The target was a DinB-like domain-containing protein from Actinomycetes, possibly a single domain of it: MRAVHVLRSQWQQSAERLERRLDGLSDDEYFWEPAPGGWNVYLDPERGGWSYPYEFAPDPAPVTTIAWRLVHIAADNRIYWEHAFGPGERNFADLTVPSTAGAAIDSWTRSRESVTEWIEHATDGDLDEQRPSHLGGTRSAGAVLQILIDEQIHHGAEIALLRDLHRWTRTSQ

The starting design was a helical minibinder of 66 residues: MDELFEKAVERLSSKSGMSKEEARAIVEYVEDFVDEKIREVKAGKITEAEFFDAVFDKILLEMHRI

Folding the sequences together gives this model.
Amino acid sequence: MRAVHVLRSQWQQSAERLERRLDGLSDDEYFWEPAPGGWNVYLDPERGGWSYPYEFAPDPAPVTTIAWRLVHIAADNRIYWEHAFGPGERNFADLTVPSTAGAAIDSWTRSRESVTEWIEHATDGDLDEQRPSHLGGTRSAGAVLQILIDEQIHHGAEIALLRDLHRWTRTSQ
Amino acid sequence: MDELFEKAVERLSSKSGMSKEEARAIVEYVEDFVDEKIREVKAGKITEAEFFDAVFDKILLEMHRI
């Protein structure tokens, strides 16, 4: 099995899994805070739009909302991709933060398009090419894909769990 | 402090858009790793380019713990 076939397969399968878990997601679910003090999305008056918190290496690790996780993976797709293969001019703070479940799912779906187009035509040799990073330094194109797939699976599983917990909380009242 | 350490702080700040104070805190969080890589550069084991690649990969791994 060639490495590019594995990455292509995992890129697609992880998205299909999350799509099924997002089916019918409501705004109530999107914003649901399972615990106080967690990370959510919010309207920021100074910015004139929606935003979300981030801290490097928080201790303890935060509980988050579905909104936070879904916005995060869509932003990863855009920022990692745009620095590796595009002009690399934007950072996370430059991205629009969706304020509804429907808009967030649409944004996530669209954030995948350039990566999907690239991996569909990539070869193993293309995976070895060094690409720029939004943090500084370089990494192979294959490593960029591995990061995006890993983030997709990781946060996608947390989104699914949060949705199950929301349902449980409502049915146990 | 070492010139390479300060270069890592500056590159992280300018590339990511975070403040220099915030970037310094992040590089300091992984300073044992950074110091090890500085020693490798001085010993001729890796280039400066490889140093930055390694340091920023380490920072990224720490970012992805959440």

The site combined several loops of the target with parts of its helices and strands. One loop presented F56 and A57 to the binder's second and third helices. The stretch from H134 to R139 met the first and third helices, with target N91 also facing the first. Toward its end, the binder lay against Y80, I147 and E151 of the target, and its last residue reached W39, Y54, P58, R69 and H154. All structures and binding effects described here came from computation rather than experiment. Each mutant was built on the current lead, initially the starting design, and compared with it.

The first mutant combined K15H and L60E. Binder K15, in the first helix, had packed against target H134, L135 and G136 and formed a backbone hydrogen bond with N91, while L60, in the third, had rested on Y80, L135 and I147. The pair ranked higher and became the current lead. H15 lay against L135 and G136. E60 still contacted Y80 and L135, adding a hydrogen bond to Y80 and a salt bridge with R139, and binder I66 gained contact with W68. Glutamate plausibly suited a patch bordered by a hydroxyl and a positive charge, but the gain could not be assigned to either mutation.

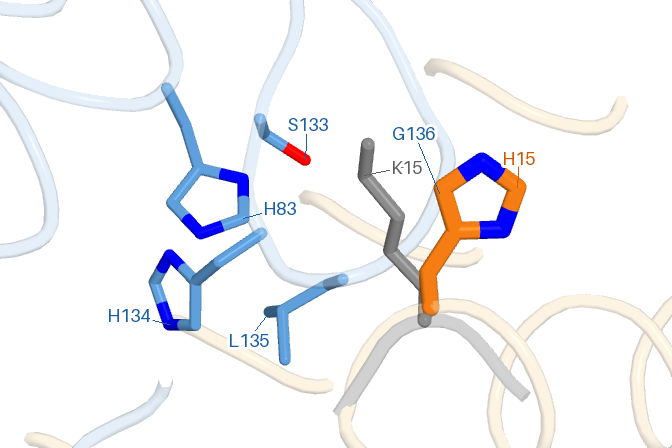
K15H beside target H134, L135 and G136, with the old side chain in gray, the new one in orange and the target's residues in blue. Dashes in these pictures mark polar contacts in a single prediction; only those that persist from model to model count as bonds in the text.

D53V and H64N both altered the third helix. D53 had packed on target T138 and hydrogen-bonded to it, including its backbone, and H64 had hydrogen-bonded to Y80 and E151. The modelled interface deteriorated. Valine, with no polar group on its side chain, only grazed T138. N64 kept the bond to Y80 but merely packed against E151. Although binder M63 picked up Y54, the lost hydrogen bonds at either position may have mattered more.

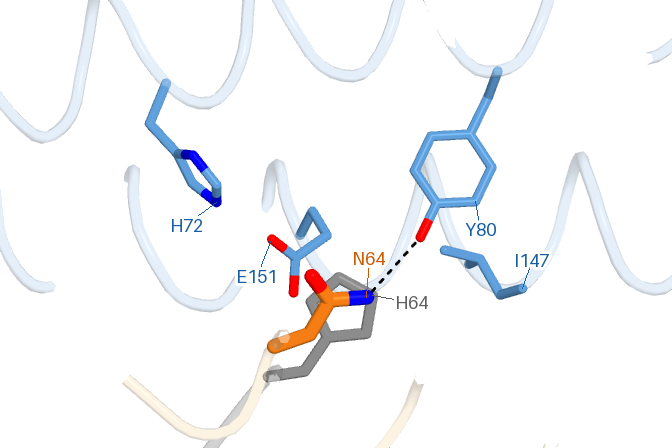
H64N with target Y80, I147 and E151.

I26H, at a second-helix position that had leaned on target F56, was paired with D53L, at the aspartate bonded to T138. This mutant ranked far lower. H26 still met the F56 ring, and L53 packed on T138 and R139 without hydrogen bonding. Binder M63 again reached Y54, but binder R11 lost a hydrogen bond to the G136 backbone. Weaker polar anchoring along this strand was a likely cause, though the histidine could also have contributed.

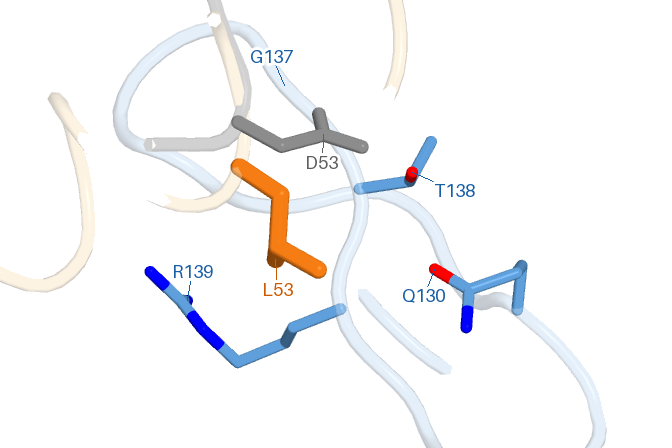
D53L with target G137, T138 and R139.

I26V shortened the isoleucine resting on target F56 by one carbon. The ranking was essentially unchanged, and the current lead was retained. Valine still reached the ring, and binder H15 gained a backbone hydrogen bond with N91. The extra carbon of isoleucine apparently added little.

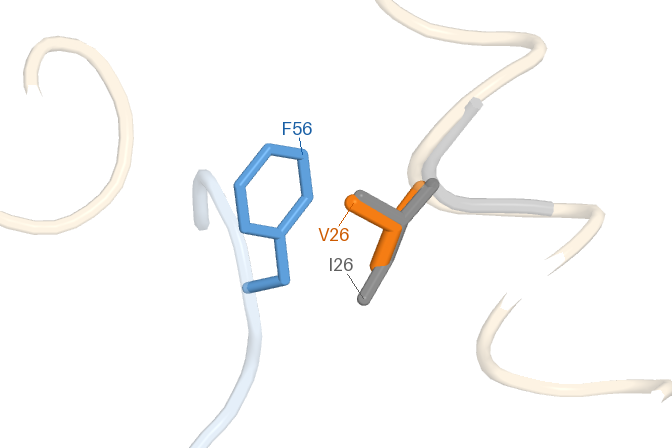
I26V next to target F56.

Next came G17S with E60M. G17, in the loop after the binder's first helix, had only brushed target N91, whereas E60 had bonded to Y80 and R139 and packed on L135. Together the mutations were expected to hurt. S17 formed a hydrogen bond with N91, but its neighbor S16 lost its own, and the bond from binder R11 to G136 disappeared. M60 made only nonpolar contacts, with Y80, L135 and I147. Serine may have disturbed a turn that relied on glycine's flexibility, although its effect could not be separated from that of methionine.

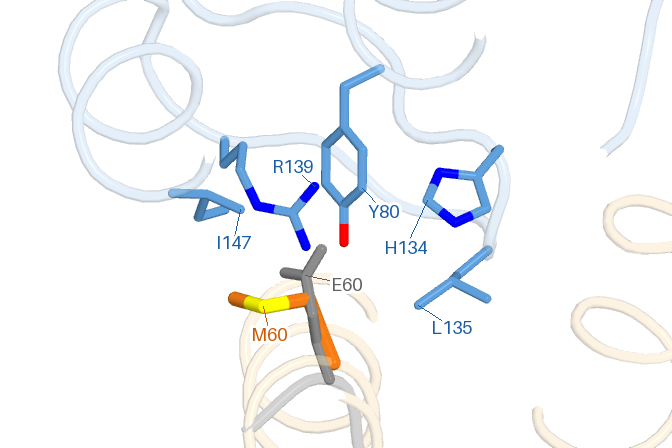
E60M among target Y80, L135, R139 and I147.

S16Y replaced a first-helix serine that had formed a backbone hydrogen bond with target N91. The modelled interface deteriorated sharply. Tyrosine packed on F92, H134 and L135, but the N91 bond was gone and binder L12 no longer lay against L135. The large ring probably pushed the helix away from a surface that a small residue had let it approach closely.

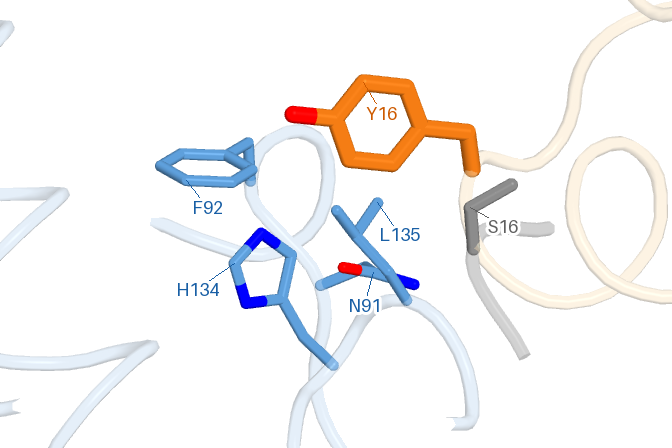
S16Y with target N91, F92, H134 and L135.

Y29Q and E62D were introduced together. Binder Y29, in the second helix, had covered target F56 and A57, and E62, in the third, had packed on the same phenylalanine. The result ranked lower. Both replacements still touched target F56, but Q29 did not contact A57. Losing an aromatic face and shortening the glutamate each removed nonpolar surface, so either might have left this loop less well covered.

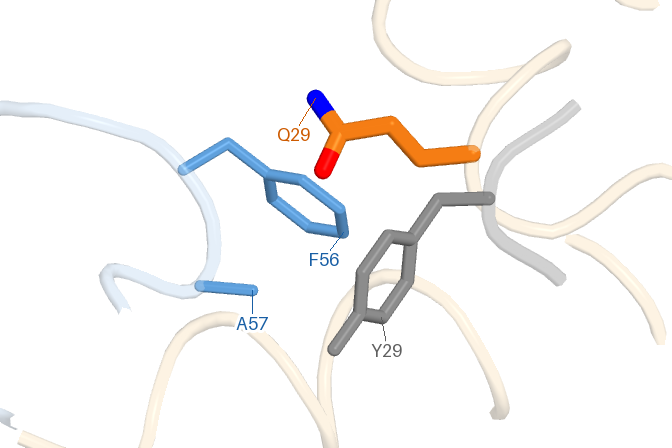
Y29Q beside target F56 and A57.

E60G removed the side chain that had hydrogen-bonded to target Y80, paired with R139 and packed on L135. The mutant ranked about level with the current lead, which stayed in place. Glycine kept only a faint contact with L135, so the contacts did not explain the outcome. The glutamate's polar interactions seemed to bring little net benefit, perhaps because they only repaid the cost of taking a charge out of water. This cautioned against crediting them with the earlier gain from K15H and L60E.

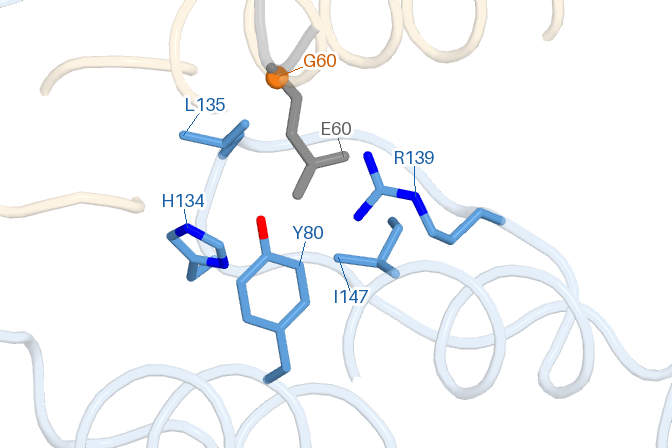
E60G with target Y80, L135 and R139.

I66G changed the binder's last residue, whose side chain had nestled among target W39, Y54, P58, P62 and W68 while its backbone bonded to R69 and H154. This mutation was expected to hurt. Glycine made only glancing contact with A61, R69 and E158, and the backbone bonds were lost as well. The isoleucine had probably both filled a hydrophobic pocket and held the chain end in position for hydrogen bonding.

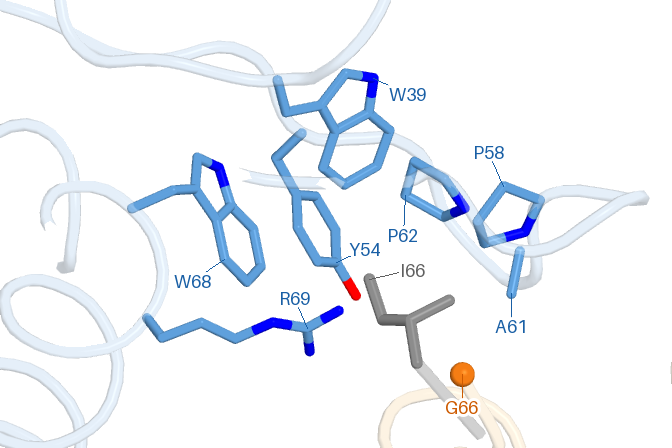
I66G among target W39, Y54, P58, P62, W68 and R69.

In the following mutant, L12P replaced a first-helix leucine that had packed on target L135, and D53N replaced the aspartate bonded to T138. It ranked much lower. Asparagine preserved the hydrogen bonds to T138, though not the packing. Proline hardly reached L135, and binder H15 and E60 also lost contact with that residue. Because proline disrupts helical hydrogen bonding, a distorted first helix was the likelier explanation, but the lost charge at position 53 could not be excluded.

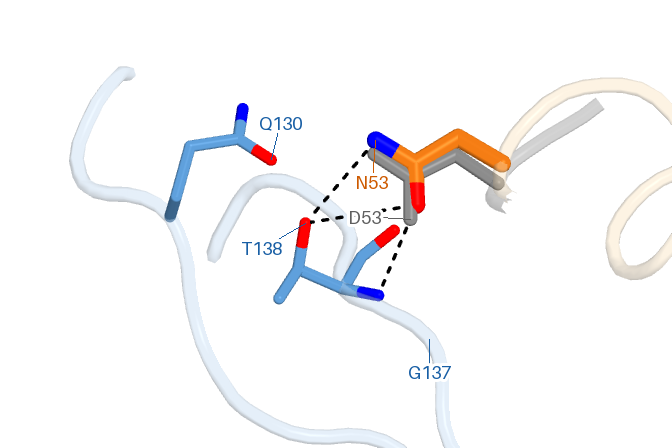
D53N with target G137 and T138.

L12I and I66H changed, respectively, the leucine against target L135 and the isoleucine in the pocket lined by W39, Y54 and W68. The modelled interface deteriorated. I12 scarcely met L135, and binder E60 lost that contact too. H66 kept the backbone bond to R69 but not to H154, and lay on P58 and A61 rather than the aromatic residues. Isoleucine's branch near the backbone may have limited its reach at position 12, while the more polar histidine may have suited the pocket poorly.

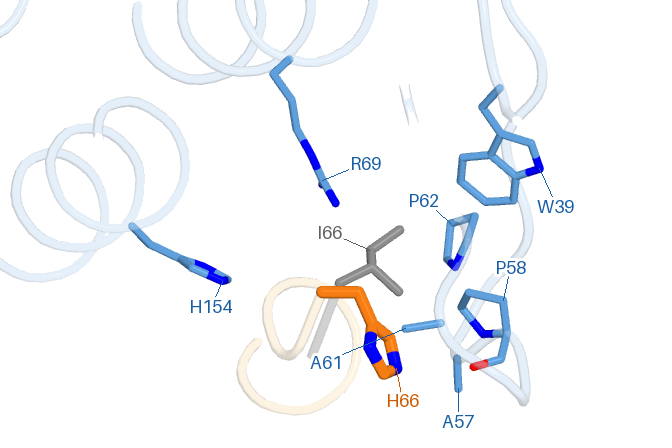
I66H with target W39, P58, A61, R69 and H154.

I59L exchanged a third-helix isoleucine, which had packed on target F56, for its isomer. The mutant ranked lower. Leucine made only marginal contact with the ring. Since the two side chains are alike in size and hydrophobicity, the position of the branch appeared to determine the fit.

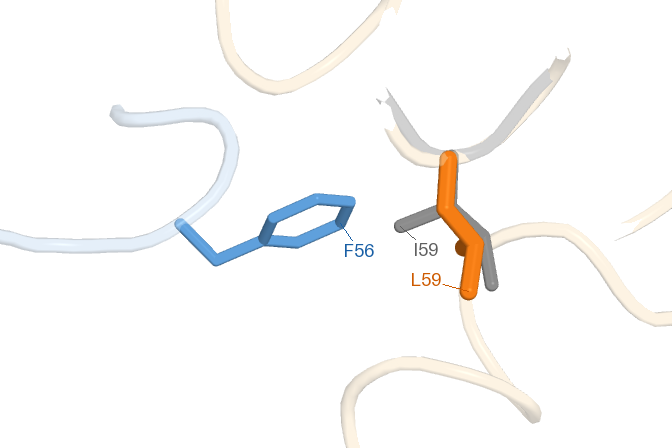
I59L next to target F56.

E62M put an uncharged, flexible side chain in place of the glutamate lying on target F56. The modelled interface was about as good as before, and the mutation was not carried forward. Methionine packed on the same ring and found no new partner, suggesting that removing the charge was not enough to make a difference.

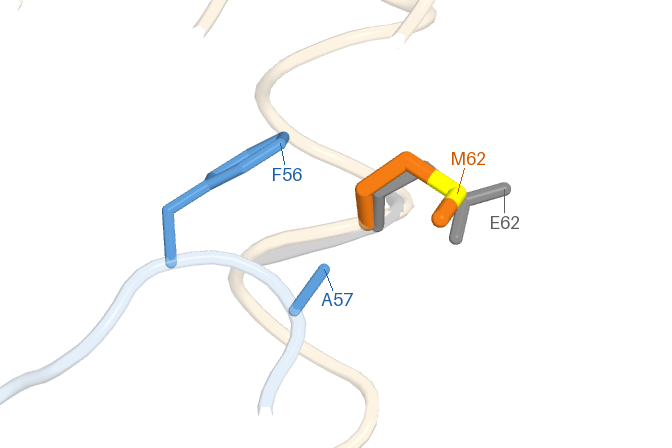
E62M beside target F56 and A57.

H15E and E60W were then combined. Binder H15 had lain against target L135 and G136, and E60 had engaged Y80, L135 and R139. The pair was expected to hurt considerably. E15 left L135, keeping G136 and bonding to the G137 backbone. W60 hydrogen-bonded to Y80 and spread over L135, R139, A143 and I147, and binder M63 reached Y54. However, binder R11 lost its bond to G136, and D53 lost part of its hold on T138. The bulky tryptophan may have displaced the binder from this strand, with the change at position 15 possibly adding to the damage.

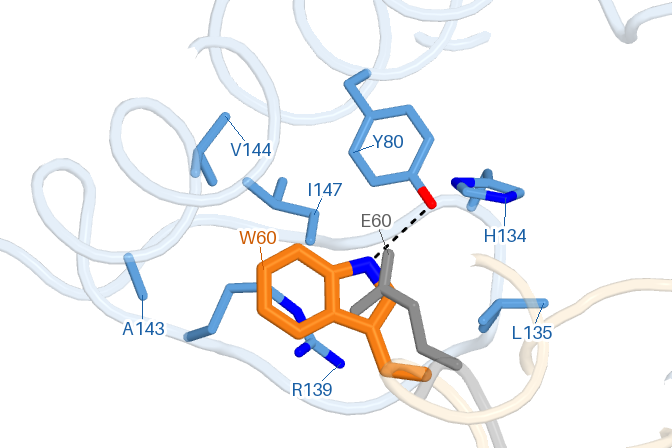
E60W among target Y80, L135, R139, A143 and I147.

H15W was paired with I59S, altering the histidine on target L135 and G136 and the isoleucine on target F56. This design ranked far below the current lead. No reliable bound arrangement emerged, so new contacts could not be assigned. Tryptophan may have crowded the first helix, or serine may have removed needed hydrophobic packing, in keeping with the sensitivity shown by I59L.

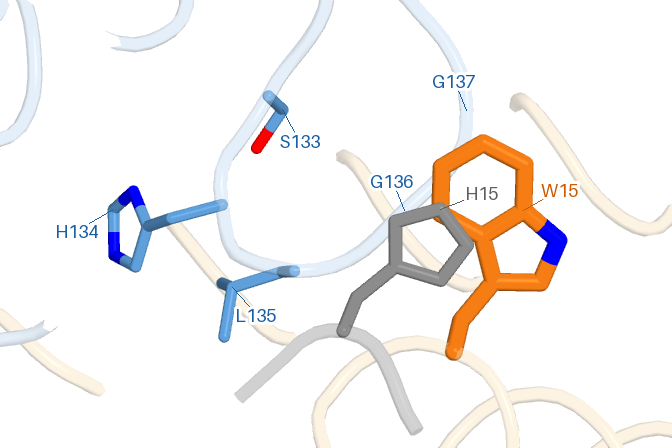
H15W with target H134, L135 and G136.

I26E and F33V both lay in the second helix, where I26 had packed on target F56 and F33 had made no consistent contact with the target. The modelled interface improved, and this mutant became the current lead. E26 still packed on the ring, presumably through the nonpolar part of its side chain, and V33 likewise had no stable partner on the target. The contacts did not account for the gain, which might have reflected a change in how the binder's own helices fitted together.

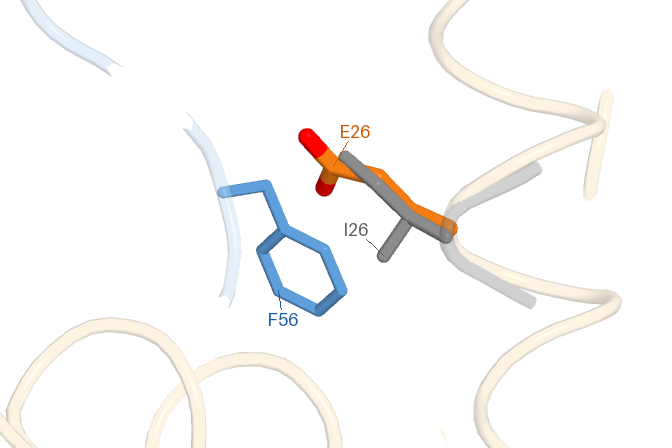
I26E next to target F56.

E62I, made on this new background, replaced the third-helix glutamate that had packed on target F56. It ranked higher and was kept. Isoleucine contacted both F56 and A57 of the target, while binder D57 lost its salt bridge with R139. Methionine had made no difference here, albeit on the earlier lead, so the benefit probably came from a compact, branched shape that covered more of the loop rather than from hydrophobicity alone.

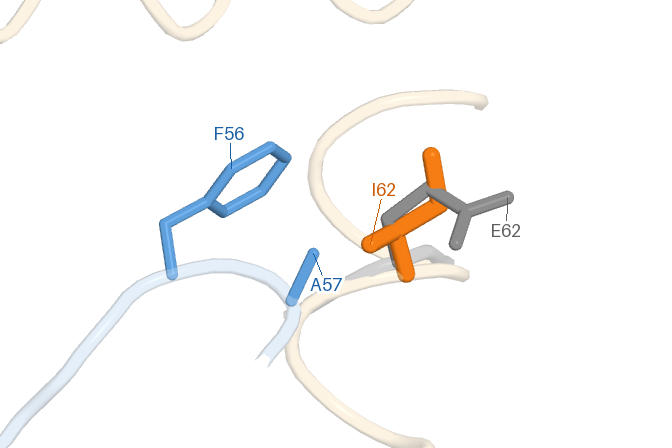
E62I beside target F56 and A57.

That mutant was the best design overall. Carrying K15H, I26E, F33V, L60E and E62I, it ranked far higher than the starting design and had a confidently predicted interface.

Its sequence was: MDELFEKAVERLSSHSGMSKEEARAEVEYVEDVVDEKIREVKAGKITEAEFFDAVFDKIELIMHRI

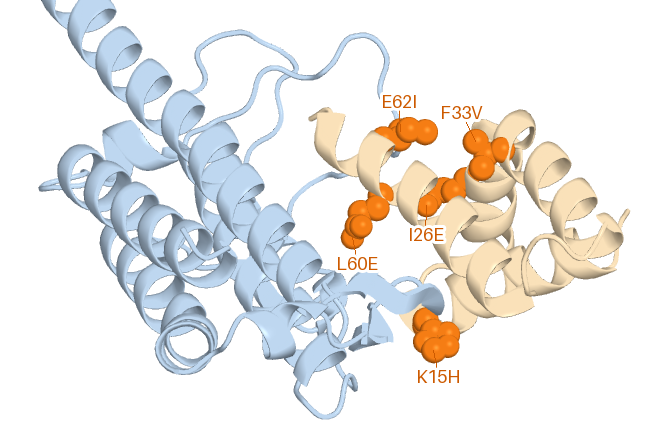
The whole final complex, with the target in pale blue, the binder in pale orange and the side chains that differ from the start as orange spheres.

Taken together, the predictions favored shape-matched nonpolar packing at three places on the target. Around target F56 and A57, they favored isoleucine at binder positions 59 and 62, probably with an aromatic residue at 29, while position 26 accepted isoleucine, valine or glutamate. Target L135 was best met by leucine at position 12, alongside the binder's unvaried F56 and M63. The pocket formed by target W39, Y54, P58, P62 and W68 favored a hydrophobic final residue such as isoleucine, with its backbone bonded to R69.

Around this packing, the predictions favored a small serine at position 16, close to target N91 and H134. Aspartate at 53, facing T138, and histidine at 64, facing Y80 and E151, also appeared worth keeping, although both were changed only alongside other positions. Position 60 did about equally well with glutamate or glycine. The changes to avoid were a bulky ring at 16, leucine at 59 and glycine at 66, and, on evidence from paired mutations, tryptophan at 15 or 60, proline at 12 and nonpolar residues at 53.